# A minibinder against a basidiomycete phosphotyrosine phosphatase

The target was a phosphotyrosine phosphatase from Basidiomycota, an enzyme of the kind that removes phosphate from tyrosine residues.

Target sequence: MTLSVLVVCLGNICRSPMGEAVLKHVAEQRGIEIHVDSAGTAAYHAGEDPDDRTIATCKKHKVPIKHKARKVKEEDYTTFTHILASDKSNLSNLQYMKPDISTAEIRMWGSYLDGKPIGDPYYGGQDGFEEVYEQCVRYSNAFLDAVTKTDSE

Starting binder, 71 residues: QRLSRGERERERQRKLERRMFAIAFRMLEEKGIHGQMNKLEQADTPEEVFRELMKYLAENPDFAEELMRRL

A model of the two together, with the target as the first chain:
């Protein structure tokens, strides 16, 4: 199965573009082939670059980032093998909007590790974006561990 | 890089609108107003989202007042 992952938050300018960039980077570092994209549950920012603070945080960590915000669409539910929600509100919306035909595994990203949501950093300061970055690294590794696990001891 | 006066005003307006949307959605979530959250998330374009938000604020002046206090 080829891994194809959609990272989702509310606006697709803060958490999910960072998550997309980090997951791509971590997978590359581990030699794991993966397709990663990101999207938002709301269309408000469609067409925008990521938040300047998201870009700055990725740049600080030398993680490439390039994305234009978009809303989750019906075909995402069959195009991607995994859809990873940032928080419970995102997960609830993804389930609410799920079409009758859907093959993606839809989970909150933190469910692969500690079950915690990735909080929206938009309202806070720069420290919130660094915390999101750290979470994305941990959750990227936990996700990749889970989906690439083999039957070995 | 130095922006013109018009460019700075447009950037300031975009930052304000982004902040308004973020705060409004957070307030809806805190207050458990899931129906309105769903309406904002069902809208297909930025313009439709903004129109739906403005409609809600006009119909809910106490909510709008609290939003303005949080800006």
């Amino acid at each position: 199965m080829t891994l194809s992952v959609l990272v989702v938050c509310l606006g697709n300018i803060c958490r999910s573009p960072m998550g997309e960039a980090v997951l791509k980077h971590v997978a590359e570092q581990r030699g794991i082939e993966i397709h990663v994209d990101s999207a938002g549950t709301a269309a408000y920012h469609a067409g925008e670059d990521p938040d300047d603070r998201t870009i700055a945080t990725c740049k600080k960590h030398k993680v490439p980032i390039k994305h234009k915000a978009r809303k989750v669409k019906e075909e995402d539910y069959t195009t991607f093998t995994h859809i990873l929600a940032s928080d419970k509100s995102n997960l609830s919306n993804l389930q609410y909007m799920k079409p009758d035909i859907s093959t993606a595994e839809i989970r909150m990203w933190g469910s692969y590790l500690d079950g915690k949501p990735i909080g929206d950093p938009y309202y806070g300061g720069q420290d919130g974006f660094e915390e999101v970055y750290e979470q994305c690294v941990r959750y990227s590794n936990a996700f990749l561990d889970a989906v690439t696990k083999t039957d070995s001891e | 890089q130095r922006l013109s006066r018009g460019e700075r005003e447009r950037e300031r307006q975009r930052k304000l609108e982004r902040r308004m949307f973020a705060i409004a959605f957070r307030m809806l979530e805190e207050k458990g107003i899931h129906g309105q959250m769903n309406k904002l998330e069902q809208a297909d374009t930025p313009e439709e989202v903004f129109r739906e938000l403005m409609k809600y604020l006009a119909e809910n002046p106490d909510f709008a007042e609290e939003l303005m206090r949080r800006l």

The site consisted mostly of target loops, carrying L10, the stretch from T41 to E48, K71, Y122 and Y123, with a helical face from S89 to M97 alongside. The starting binder met it with three helices and the loop after helix 2.

Structures and outcomes alike were computed, not measured, with each binding verdict resting on a predicted interface. Every mutant was built from, and compared with, the best design up to that point, called the baseline.

## F25->Y, M37->N and P46->E

This triple mutant was predicted to be strongly deleterious and was dropped. In the starting binder, F25 lay against target L10, M37 grazed target S89, and P46 rested on target Y44 and A46. Each mutation made its position more polar, but the mutant could not be placed reliably on the target, and no single change could be blamed.

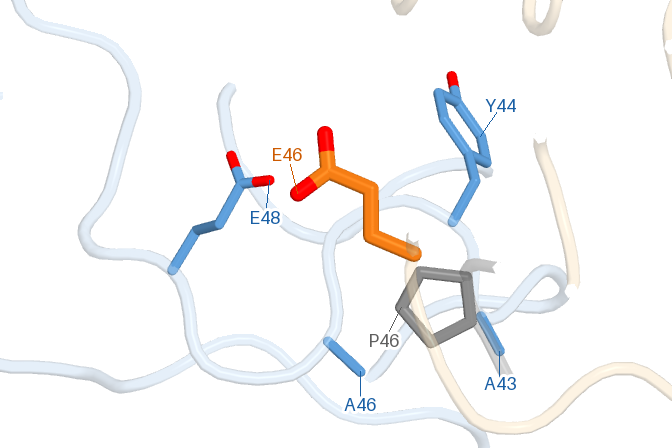
P46->E near target A43, Y44, A46 and E48, with the old side chain in gray, the new one in orange and target residues in blue. Dashes in these pictures mark polar contacts in a single prediction; the text follows the consensus of the predictions, so the two can differ.

## F21->M

F21->M gave a predicted gain and became the baseline. The phenylalanine in helix 1 had touched target L10 and Y44, whereas methionine kept only Y44. Nearby, binder F25 gained packing against target A42 and Y44. Binder R18 shifted its packing from target H45 to E48, and binder F50 lost touch with Y44. A slimmer, flexible side chain may have let the F25 ring settle more fully onto the target.

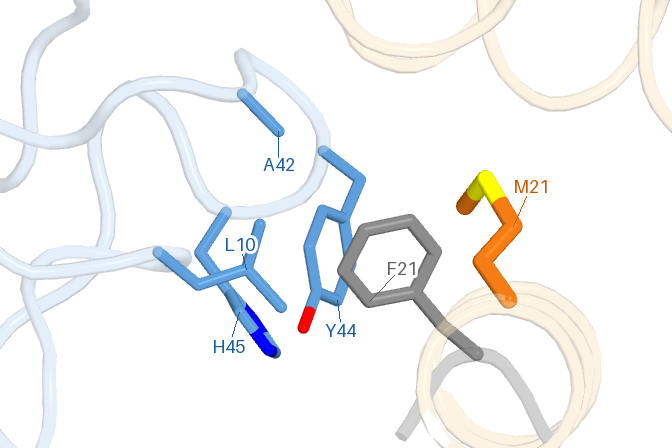
F21->M beside target L10, A42, Y44 and H45.

## E41->T

Threonine at binder position 41 made a poorer predicted binder. The glutamate, in helix 2, had packed against and hydrogen-bonded to target T41 and N93, while its backbone bonded to target K71. Threonine kept the backbone bond and the packing on T41, but lost the side-chain hydrogen bonds and all contact with N93, probably because it was too short. New packing by binder R18, A22 and N38 did not compensate, and E41 stayed.

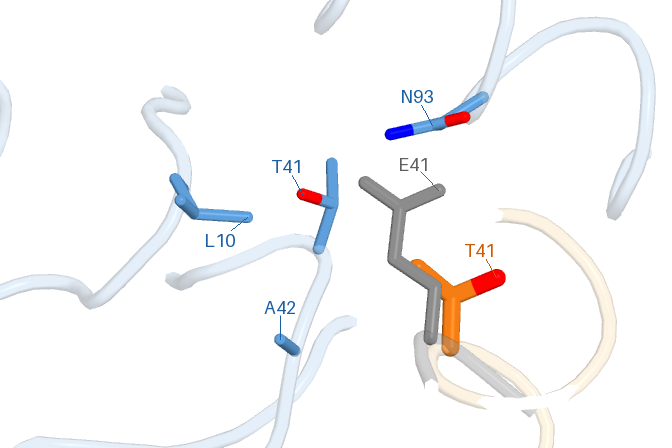
E41->T among target L10, T41, A42 and N93.

## F25->M

F25->M was expected to hurt, and it was not kept. The binder's phenylalanine had spanned target L10, A42 and Y44. Methionine reached L10 and Y44 but missed A42, and binder V49 lost its contact with target A43. A flexible chain apparently covered this nonpolar patch less well than a broad, flat ring.

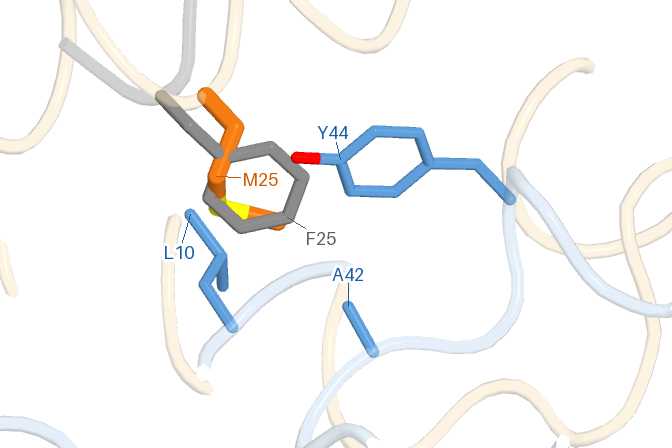
F25->M facing target L10, A42 and Y44.

## E41->D

A large predicted loss followed E41->D, so the baseline stood. Aspartate keeps the charge of glutamate but is one methylene shorter, which may have left it unable to bridge target T41 and N93. The mutant had no dependable binding pose in which to check this.

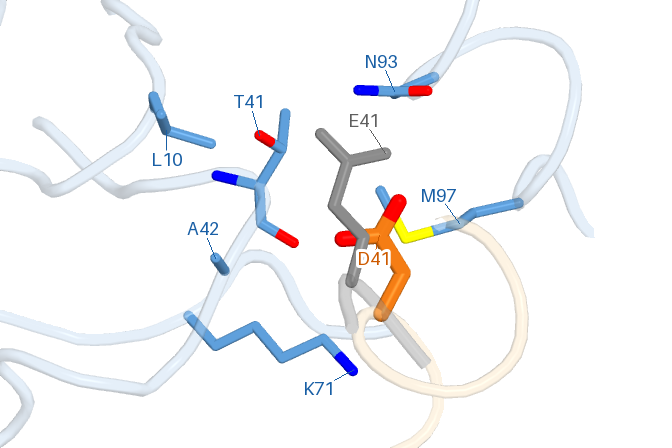
E41->D with target L10, T41, A42, K71, N93 and M97.

## E29->R

The charge reversal E29->R was predicted to be neutral and was not adopted. Binder E29, in helix 1, had sat near the similarly charged target D87. Arginine formed a salt bridge with D87 but also came close to the positive target R15, so the new attraction and repulsion may have cancelled.

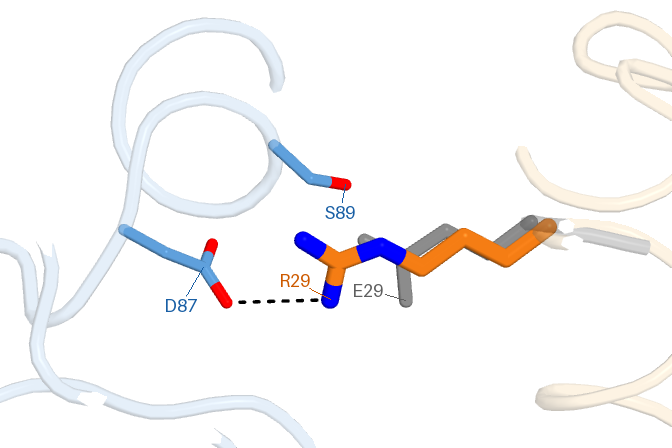
E29->R near target D87 and S89.

## F25->L

With F25->L, the design became a much poorer predicted binder and was set aside. No credible pose remained to compare with the ring's packing on target L10, A42 and Y44. Leucine is hydrophobic but branched and nonplanar, which suggested that shape mattered here as well as hydrophobicity.

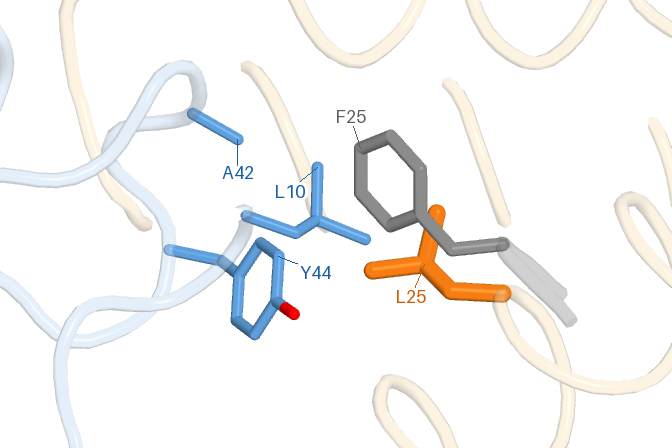
F25->L beside target L10, A42 and Y44.

## F25->Y

On its own, F25->Y was predicted to be strongly deleterious, and F25 was retained. Tyrosine adds only a hydroxyl to the ring, yet the mutant found no convincing placement. The patch formed by target L10, A42 and Y44 may have offered that group neither room nor a hydrogen-bonding partner. This mutation could have accounted for the first mutant's loss, though that did not clear the other two.

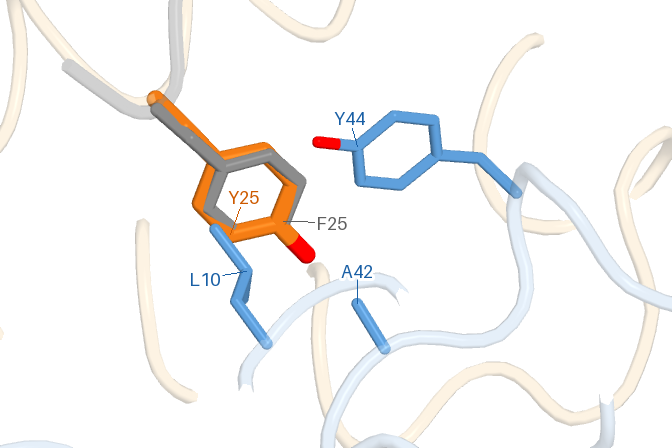
F25->Y next to target L10, A42 and Y44.

## N38->R

N38->R was predicted to be beneficial and was carried forward. The asparagine in helix 2 had made no consistent contact with the target, while arginine reached target Y96 and packed against it. Its long chain and flat, charged tip suit an aromatic face, and this extension of the interface was the likely source of the gain.

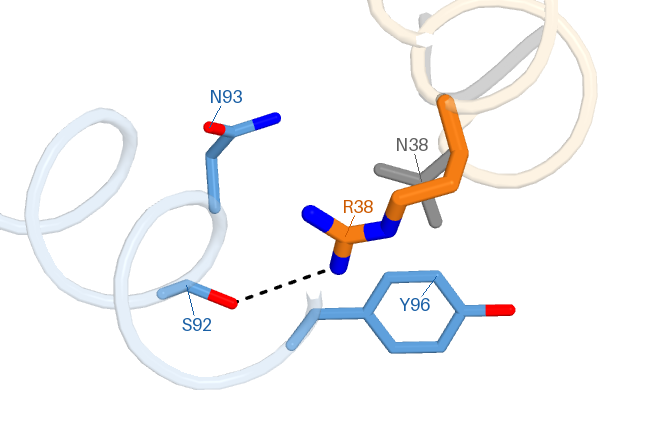
N38->R alongside target S92, N93 and Y96.

## E41->L

E41->L left predicted binding about unchanged, and the baseline kept its glutamate. Leucine gave up the hydrogen bonds to target T41 and N93 but still packed on both, added target A42 and preserved the backbone bond to K71. Binder Q42 lost a contact with target M97. Extra nonpolar packing seemed to offset the missing polar bonds.

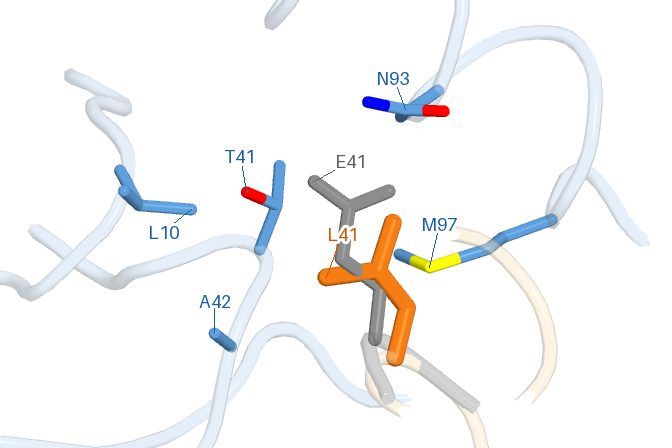
E41->L among target L10, T41, A42, N93 and M97.

## M37->I, E41->L and V49->A

Together these mutations made a better predicted binder, and all three entered the baseline. Binder L41 again traded side-chain hydrogen bonds for packing across target T41, A42 and N93. At binder position 37, a glancing contact moved from target S89 to N93. In helix 3, V49 had packed on target A43 and Y44, while alanine only brushed Y44.

Elsewhere, binder E29 gained a hydrogen bond to target S89 and binder R38 gained one to N93, while binder Q42 left M97. Since E41->L alone had been neutral, the gain presumably involved one or both of the other mutations, perhaps through a small shift in how the binder sat. Their separate contributions were not resolved.

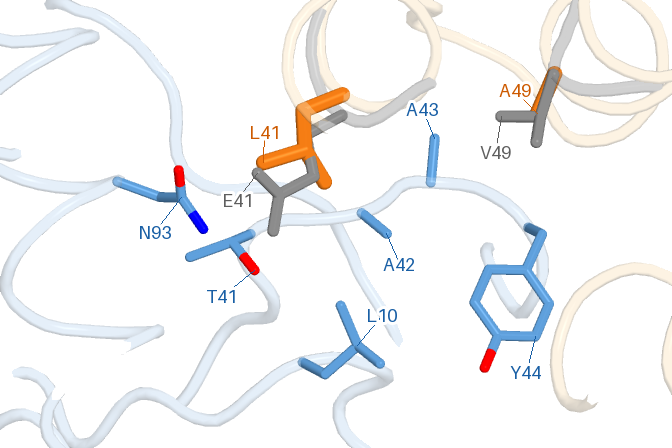
E41->L and V49->A with target L10, T41, A42, A43, Y44 and N93.

## L41->Q

L41->Q brought a large predicted loss, so leucine stayed. Glutamine kept the packing on target T41, A42 and N93 and the backbone bond to K71, and it restored hydrogen bonds to T41 and N93. Binder I23 also gained contact with target Y123. Binder R38 lost its bond to N93, possibly through competition, but the contacts did not explain so large a drop, especially as glutamate had been tolerated in earlier baselines.

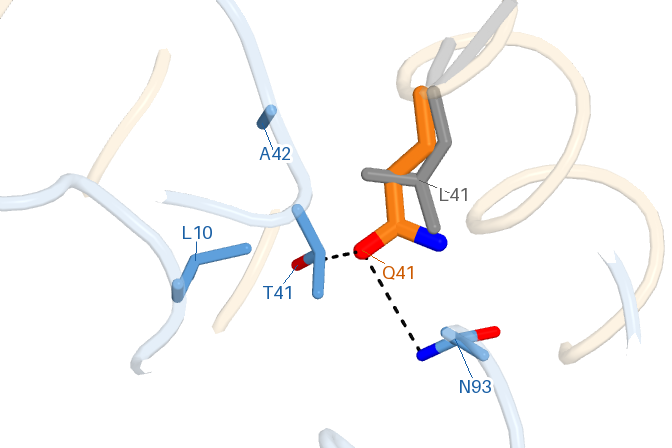
L41->Q surrounded by target L10, T41, A42 and N93.

## A49->T

The prediction for A49->T was neutral, and alanine remained. Threonine turned the binder's light touch on target Y44 into proper packing. The lack of any benefit suggested that the interface depended little on contact from this position.

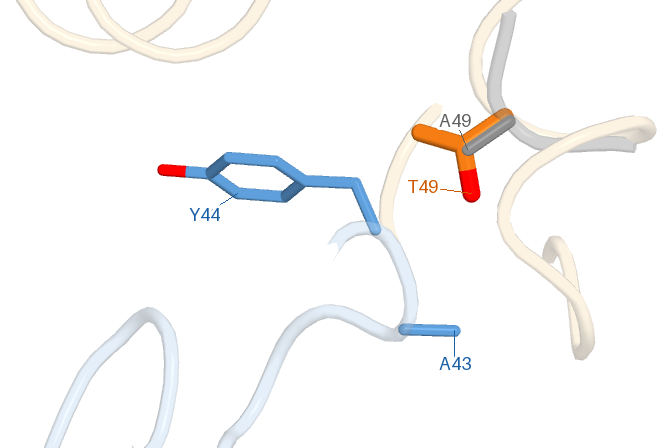
A49->T near target A43 and Y44.

## F25->I, R38->K and A43->K

This combination was expected to hurt severely and was discarded. In the baseline, binder F25 covered target L10, A42 and Y44, and binder R38 lay on Y96 while hydrogen-bonding to S92 and N93. The backbone of binder A43, in the loop, bonded to target K71. The mutant gave no trustworthy pose. Losing F25 was a plausible cause, given the earlier results, but lysine also lacks arginine's flat tip, and a lysine at 43 might have repelled target K71. None of these effects was isolated.

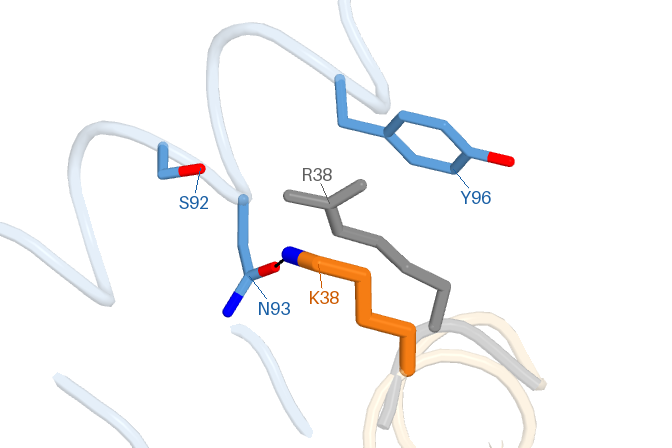
R38->K beside target S92, N93 and Y96.

## P46->M

P46->M was predicted to be deleterious and was not kept. The proline in helix 3 had fitted against target Y44 and A46, but methionine held only Y44. New packing of binder R18 on Y44 did not make up the difference. Proline's compact ring may have both suited this loop and steadied the binder's backbone.

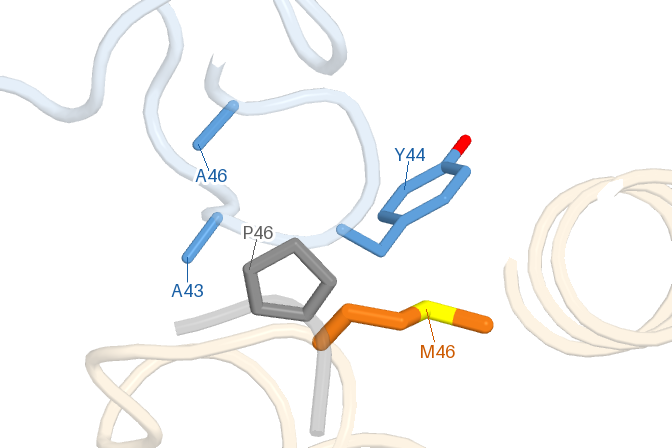
P46->M near target A43, Y44 and A46.

## Q42->H

Predicted binding stayed about level with Q42->H, and glutamine was retained. Either residue, in helix 2, hydrogen-bonded to target K71 through its backbone, which probably explained why swapping the side chain mattered little.

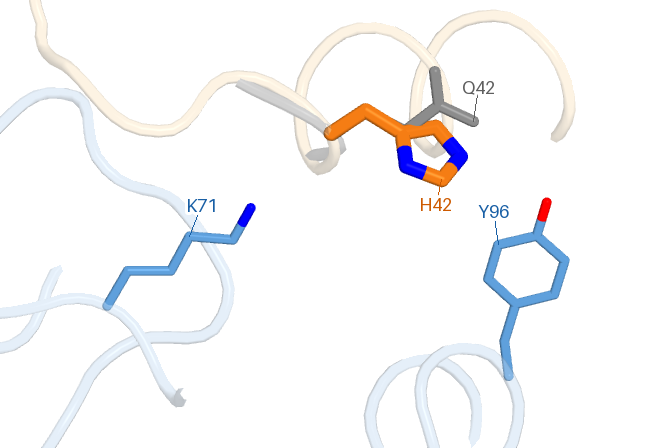
Q42->H next to target K71 and Y96.

## The resulting design

The best design carried F21->M, M37->I, N38->R, E41->L and V49->A. It was a far better predicted binder than the start, and its interface was modelled with confidence.

Final sequence: QRLSRGERERERQRKLERRMMAIAFRMLEEKGIHGQIRKLLQADTPEEAFRELMKYLAENPDFAEELMRRL

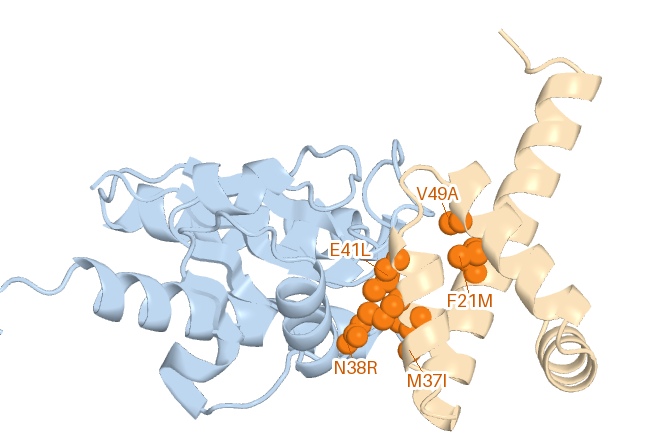
The final complex, with the target in pale blue, the binder in pale orange and side chains that differ from the start as orange spheres.

## What the predictions favored

The predictions favored a nonpolar center around target L10, A42 and Y44. Binder position 25 needed phenylalanine, with methionine, leucine and tyrosine all predicted losses. Methionine was preferred to phenylalanine at 21, and proline to methionine at 46. On the target's helical face, arginine at binder position 38 supplied the reach to pack on Y96 and bond to S92 and N93. At binder position 41, leucine or glutamate suited the space between target T41 and N93, while threonine, aspartate and glutamine were substitutions to avoid.

Around this center, the binder's backbone at 41 to 43 and its D44 side chain held target K71. Binder R18 paired with target E48, and binder A22 and R26 packed on target Y122 and Y123, although these three positions and D44 were never mutated. The single swaps at binder positions 29, 42 and 49 made little difference, and an added salt bridge or hydrogen bond did not by itself ensure a predicted gain.